The target was a bacterial phosphotyrosine protein phosphatase I domain-containing protein.

Target sequence: MKILFLCTGNSCRSILAEATFNALFPETIRAMSAGSHPAGYVHPKTIALLKKKSIPVDGLYSKSWEELREVPDVVITVCDDASGEACPLYLEKALRSHWGVFDPAKVVGDERFVEAEFERAYRILRFRIEALLSFFHSGQMGSPVLLKKELDRIGTLMP

Starting minibinder sequence: GRLEGLSEEERRIAELEARLRAIMRELLRILRRGGPLSPEERRRVERRHLEAIRIMVELFRLMPDTEAQERIYDASHEVHERIMQQ

Co-folded model of the target and the binder:
């Protein structure tokens, strides 16, 4: 099973989600990330945060959804702009859900405050990913109806 | 007892919070020793951690206040950090 975390820039929230997911889930389920309008780089605070959490950062890069080499089974949007965008036809078949998270890269404040907001975005995404991992261990991931329902429920946690 | 006079929902919340605290105490006792976990300890930590996540998901559905949810998850922060270091 392949899960796509989608955000406009693919530089922070979707990268955090991809990296965290792959650190927690077995190899039978893999995450990727992409953007509709990719920034072309991964935010330095995203990389710093992942390293602080001992999450692998190798191979993370900002990319267009048009560059995906694999067709996802599930698409999870993590920013509001991406949730309403018309996606390429090859993503039309995927189960879709929305796990909106505030953009920590747009937060204004001193460095300590901005770093705390990156931490908070990570904690929201990590908890939602852990909730999905708990659902995976229940053995219900193979039911599209139950999976869609649970994905949508998870997206309302810690909004 | 101490659950008398509570609504059914309030009693469920109290039960879940008590179970969560017990799991977190057990996990911290294991994780704070430092060093690598044995295969048996690793399996137990993983199982208890997933159980704690399940409890928090149920609690958060009963307690829709986002600030309360964040406080409960933040109290588990040390467990999450130490698990990632394994």
């Amino acid at each position: 099973m392949k899960i796509l975390f989608l955000c406009t820039g693919n530089s922070c929230r979707s990268i955090l989600a991809e990296a965290t997911f792959n650190a927690l889930f077995p190899e039978t389920i893999r995450a990727m990330s992409a953007g509709s309008h990719p920034a072309g780089y991964v935010h330095p605070k995203t990389i710093a945060l992942l390293k602080k959490k001992s999450i692998p950062v190798d191979g993370l890069y900002s990319k267009s959804w048009e560059e995906l080499r694999e067709v996802p089974d599930v698409v999870i949007t993590v920013c509001d702009d991406a949730s309403g965008e018309a996606c390429p036809l090859y993503l039309e078949k995927a189960l879709r859900s929305h796990w909106g998270v505030f953009d920590p890269a747009k937060v204004v404040g001193d460095e300590r405050f901005v770093e705390a907001e990156f931490e908070r975005a990570y904690r929201i995404l990590r908890f939602r990913i852990e909730a999905l991992l708990s659902f995976f261990h229940s053995g219900q991931m193979g039911s599209p109806v139950l999976l869609k329902k649970e994905l949508d429920r998870i997206g309302t946690l810690m909004p | 007892g101490r659950l008398e006079g509570l609504s059914e929902e309030e009693r469920r919340i109290a039960e879940l919070e008590a179970r969560l605290r017990a799991i977190m105490r057990e996990l911290l006792r294991i994780l704070r020793r430092g060093g690598p976990l044995s295969p048996e300890e690793r399996r137990r930590v993983e199982r208890r951690h997933l159980e704690a996540i399940r409890i928090m998901v149920e609690l958060f559905r009963l307690m829709p206040d986002t600030e309360a949810q964040e406080r409960i998850y933040d109290a588990s922060h040390e467990v999450h950090e130490r698990i990632m270091q394994q």

All structures and effects on binding described here were computed predictions, plausible at best, and none was measured.

As long as Q69→I was included, the binder was predicted to fall far behind the starting design. In helix 3, Q69 had only grazed the target's M158. The variant could not be placed reliably on the target, and so faint an original contact did not explain the loss.

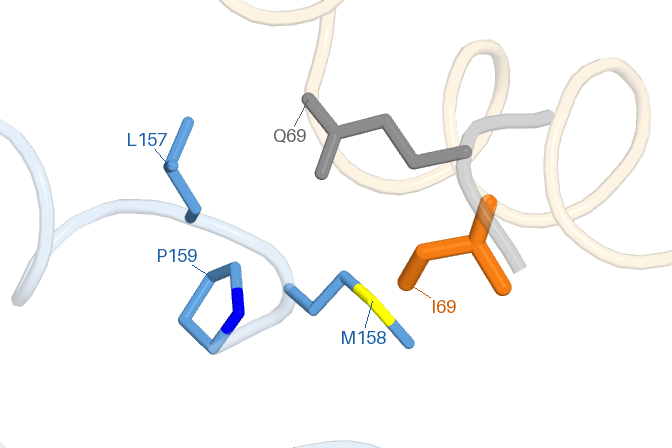
Q69→I overlaid on the earlier pose near target L157, M158 and P159, with the old side chain gray, the new one orange and target residues blue. Dashes in these pictures mark polar contacts in a single prediction; some don't hold up in repeat predictions, and the text doesn't count them.

Probably, R54→P left the binder holding the target much less tightly. In helix 2, R54 had hydrogen-bonded to the target's S134, whereas the variant had no dependable binding mode. Proline could not supply that bond and may also have distorted the helix.

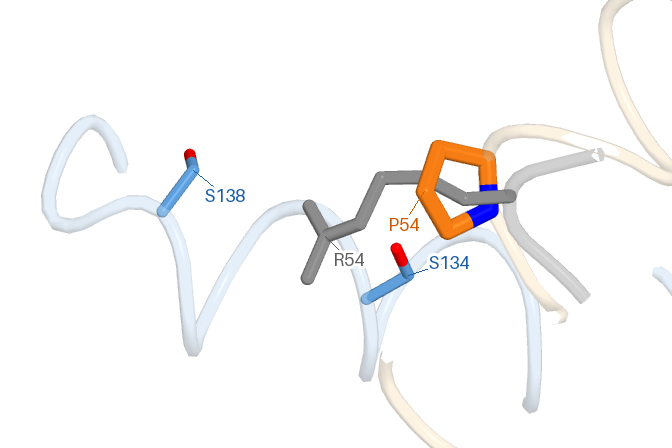
R54→P overlaid on the earlier pose near target S134 and S138.

Carrying I53→Y, the design was probably a far weaker binder than the current lead, still the starting sequence. From helix 2, I53 had rested against the target's F127 and E130. No convincing complex emerged with tyrosine, whose ring may have been too large for the space between the helices.

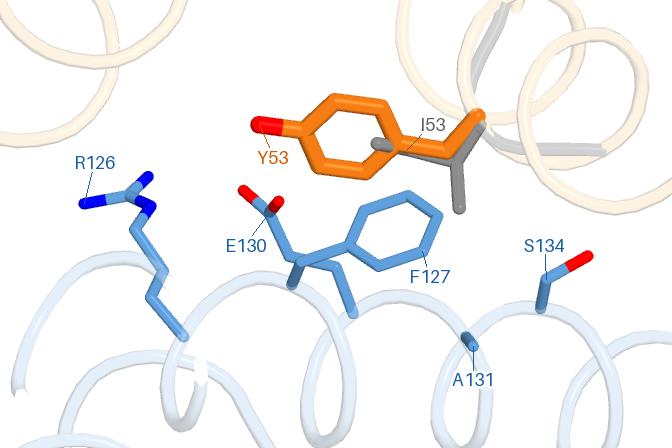
I53→Y overlaid on the earlier pose near target F127, E130 and A131.

Combining Q69→N, Y73→F and M84→L in helix 3 sent predicted binding sharply down. Besides the light touch of Q69, the lead had set Y73 against the target's R123 and F127, and M84 against its I55 and R126. The variant's placement was uncertain, and no single mutation could be blamed.

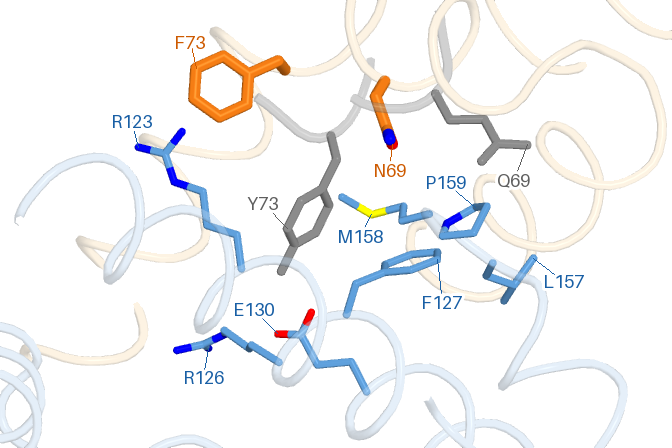
Y73→F and Q69→N overlaid on the earlier pose near target R123, F127 and M158.

When I53→W was applied, computed binding dropped steeply. As with tyrosine, the fit against the target's F127 and E130 gave way to no reliable complex, suggesting that this position had little room for an aromatic ring.

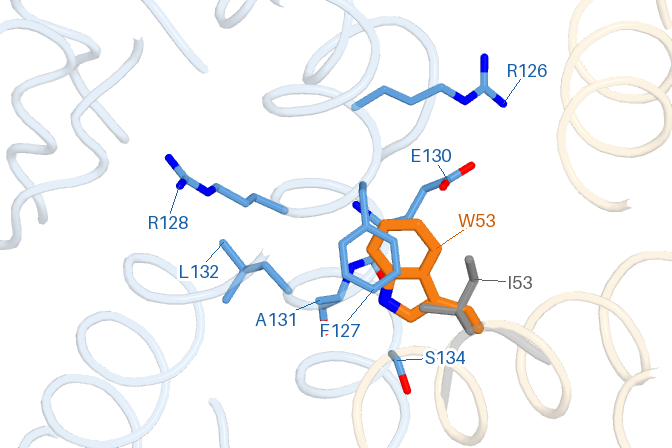
I53→W overlaid on the earlier pose near target F127, E130 and A131.

In the H77→D variant, the modelled association was far stronger than in the current lead. In helix 3, H77 had leaned on and hydrogen-bonded to the target's R123; aspartate formed salt bridges with both R123 and R126. A negative charge presumably suited these arginines better than a largely neutral histidine. An unfavorable approach of binder E81 to target E119 also disappeared. This variant became the current lead.

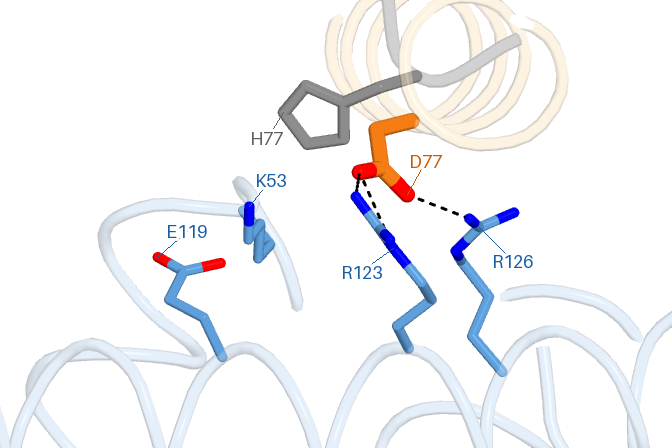
H77→D beside target K53, E119, R123 and R126.

With F60→L, R61→D and Y73→R included, the binder was expected to underperform the current lead badly. Binder F60 had lain against the target's P159, Y73 against R123 and P159, and R61 against the like-charged R153. The variant found no trustworthy pose. Aspartate might have relieved one repulsion while arginine created another near target R123, but these effects could not be separated.

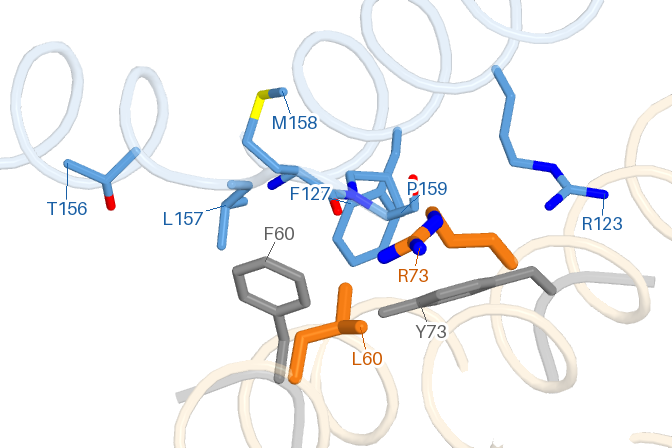
Y73→R and F60→L overlaid on the earlier pose near target R123, F127 and P159.

Together, V57→Q, F60→M and E81→Q probably left the binder much less tightly bound. Q57 kept valine's contact with the target's F127 and added A131, while M60 met F127 instead of P159. Q81 still touched target K53 but lacked glutamate's salt bridge, and binder M56 lost F127. Either the missing charge or the rearranged nonpolar contacts could have contributed.

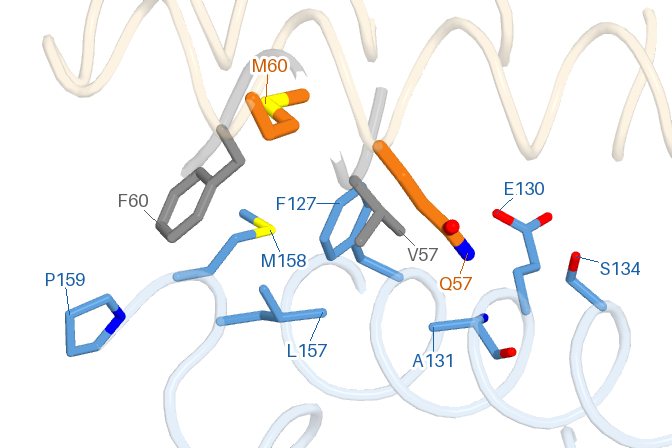
V57→Q and F60→M near target F127, A131 and P159.

Carrying D74→W, E81→K and Q85→M in helix 3, the design was probably a much weaker binder than the current lead. W74 lay against the target's E119 in place of a salt bridge to R123, and K81 merely brushed target K52 and K53, its bridge to K53 gone. Position 85 skimmed target S54 as before. Binder D77 also exchanged R123 for K53 and neared the like-charged E119. Removing acids from a face that met basic residues plausibly accounted for the loss.

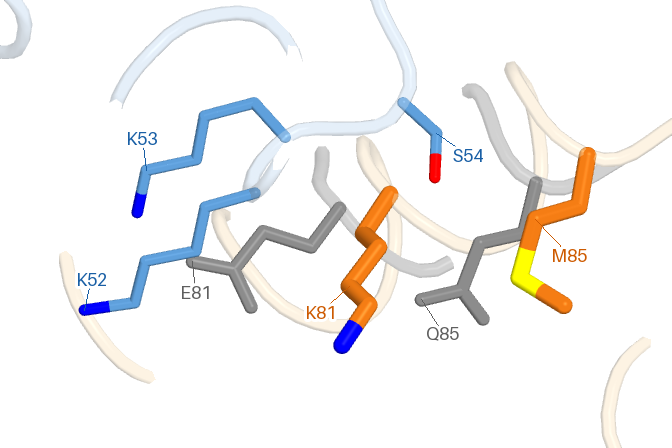
E81→K and Q85→M near target K52, K53 and S54.

E78→D, also in helix 3, brought predicted binding down relative to the current lead. Neither side chain made lasting contact with the target, and binder H80 actually gained interactions with target R126 and E130. The contacts therefore offered no explanation.

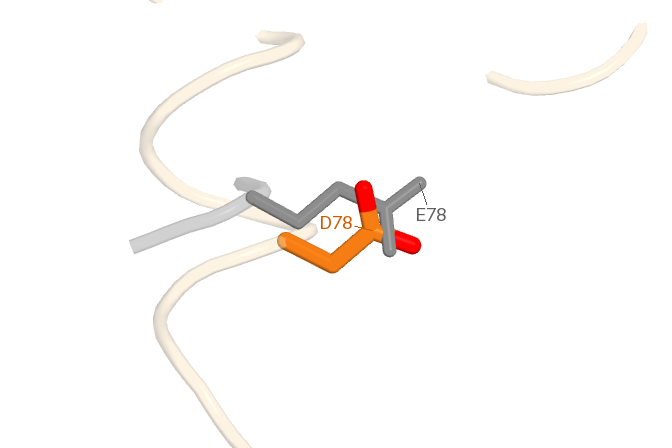
E78→D, with no target residue close enough to be drawn.

When D77→Q was applied, modelled binding fell a long way. Glutamine only grazed the target's R123, where aspartate had bridged to R123 and R126. Since histidine had also fared much worse than aspartate, the negative charge appeared to matter more than hydrogen bonding alone.

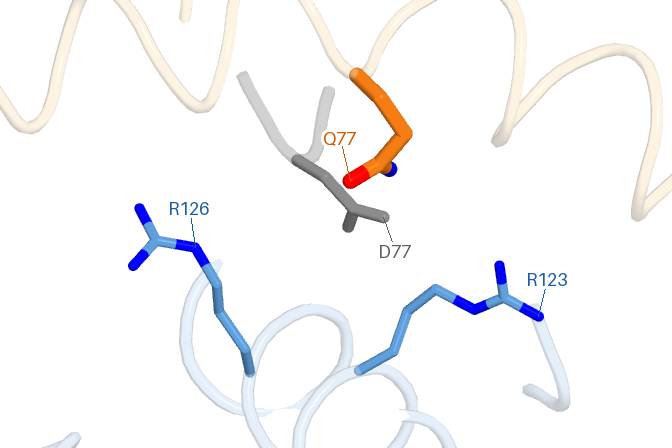
D77→Q beside target R123 and R126.

In the L50→A variant, the predicted hold on the target was weaker than in the current lead. From helix 2, leucine had reached the target's L133 and H137; alanine instead sat against S134 and made a backbone hydrogen bond to it. New contacts from binder H49 and I53 apparently did not make up for the lost nonpolar bulk.

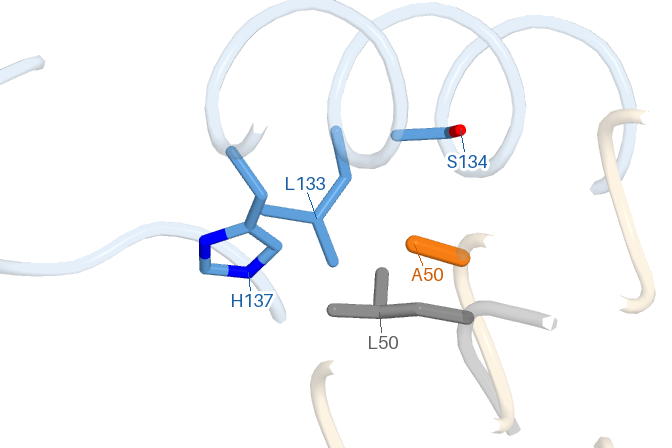
L50→A beside target L133, S134 and H137.

As long as S76→Y, H80→M and E81→R were present, the binder was expected to trail the current lead. Binder S76 had hydrogen-bonded to the target's R126, H80 had done so to Y122 and E130, and E81 had paired with K53. None of the replacements engaged the target consistently, and the binder shifted position. The loss of these polar links from helix 3 was a likely cause, though their shares were unresolved.

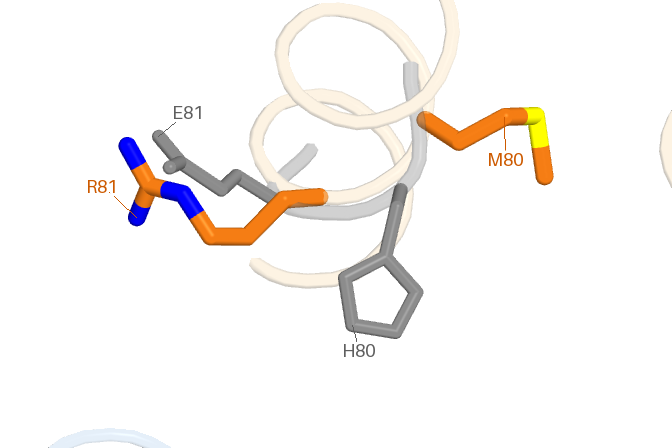
H80→M and E81→R, with the old binder overlaid on the new pose and no target residue close enough to be drawn.

Probably, V57→I left the binder less firmly attached. Isoleucine retained valine's contact with the target's F127 and also reached A131, as glutamine had. The extra bulk may have crowded helix 2 against the target, but the contacts themselves showed no defect.

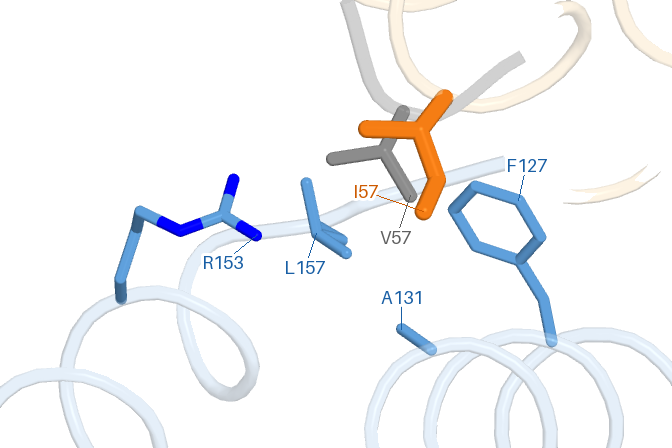
V57→I near target F127, A131, R153 and L157.

Carrying E46→R, M56→L and E78→D, the design was probably a stronger binder than the current lead. In helix 2, R46 lay against the target's H137, whereas glutamate had had no stable partner, and L56 preserved the contact with F127. D78 remained unengaged. Binder H49, I53 and Q69 gained contacts with target E130, A131 and the M158 backbone, respectively, while V57 lost F127, and F60 and Y73 lost P159. Because E78→D alone had been unfavorable, the gain plausibly came from one or both helix 2 mutations, although neither was tested alone. All three were retained.

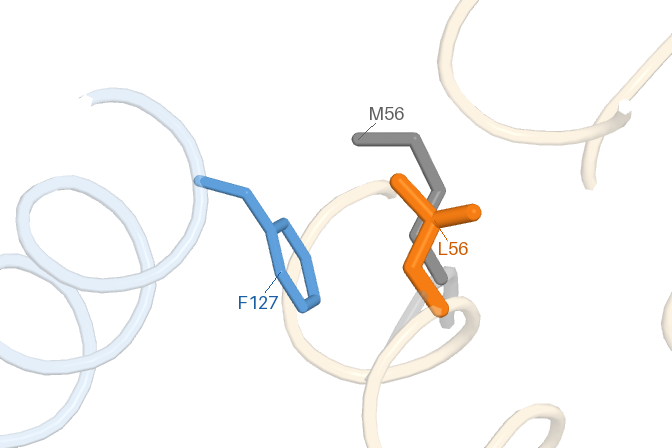
M56→L beside target F127.

This variant was the best overall, combining H77→D with E46→R, M56→L and E78→D, and was predicted to bind far better than the starting design, through a confidently modelled interface.

Final sequence: GRLEGLSEEERRIAELEARLRAIMRELLRILRRGGPLSPEERRRVRRRHLEAIRILVELFRLMPDTEAQERIYDASDDVHERIMQQ

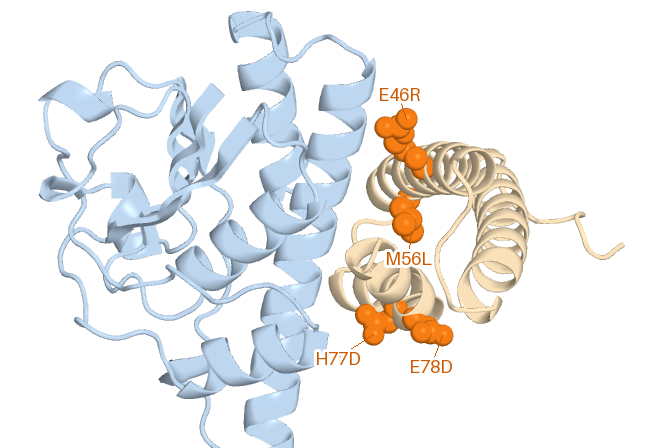
The whole final complex, with the target pale blue, the binder pale orange and side chains that differ from the start as orange spheres.

Overall, the predictions favored an acidic face on binder helix 3 opposite the target's basic residues. The clearest preference was for aspartate at position 77, which paired with target R126 in the final complex. Around it, binder E70 paired with R120, D74 with R123, and E81 with R126. Binder Y73 and H80 hydrogen-bonded to target E130, Q69 bonded to the M158 backbone, and M84 nestled among T20, L24 and I55. Support for these surrounding choices was less direct, since most were changed only in combination, or not at all.

On helix 2, the predictions favored nonpolar side chains of closely matched size: leucine at 50 against target L133 and H137, isoleucine at 53 against E130 and A131, and valine over isoleucine at 57. Binder L56 and F60 covered target F127, with R46 reaching H137 at the edge. The changes to avoid were aromatic rings at 53, proline at 54, alanine at 50, isoleucine at 69, and combinations that stripped the acidic and hydrogen-bonding side chains from the binding face of helix 3.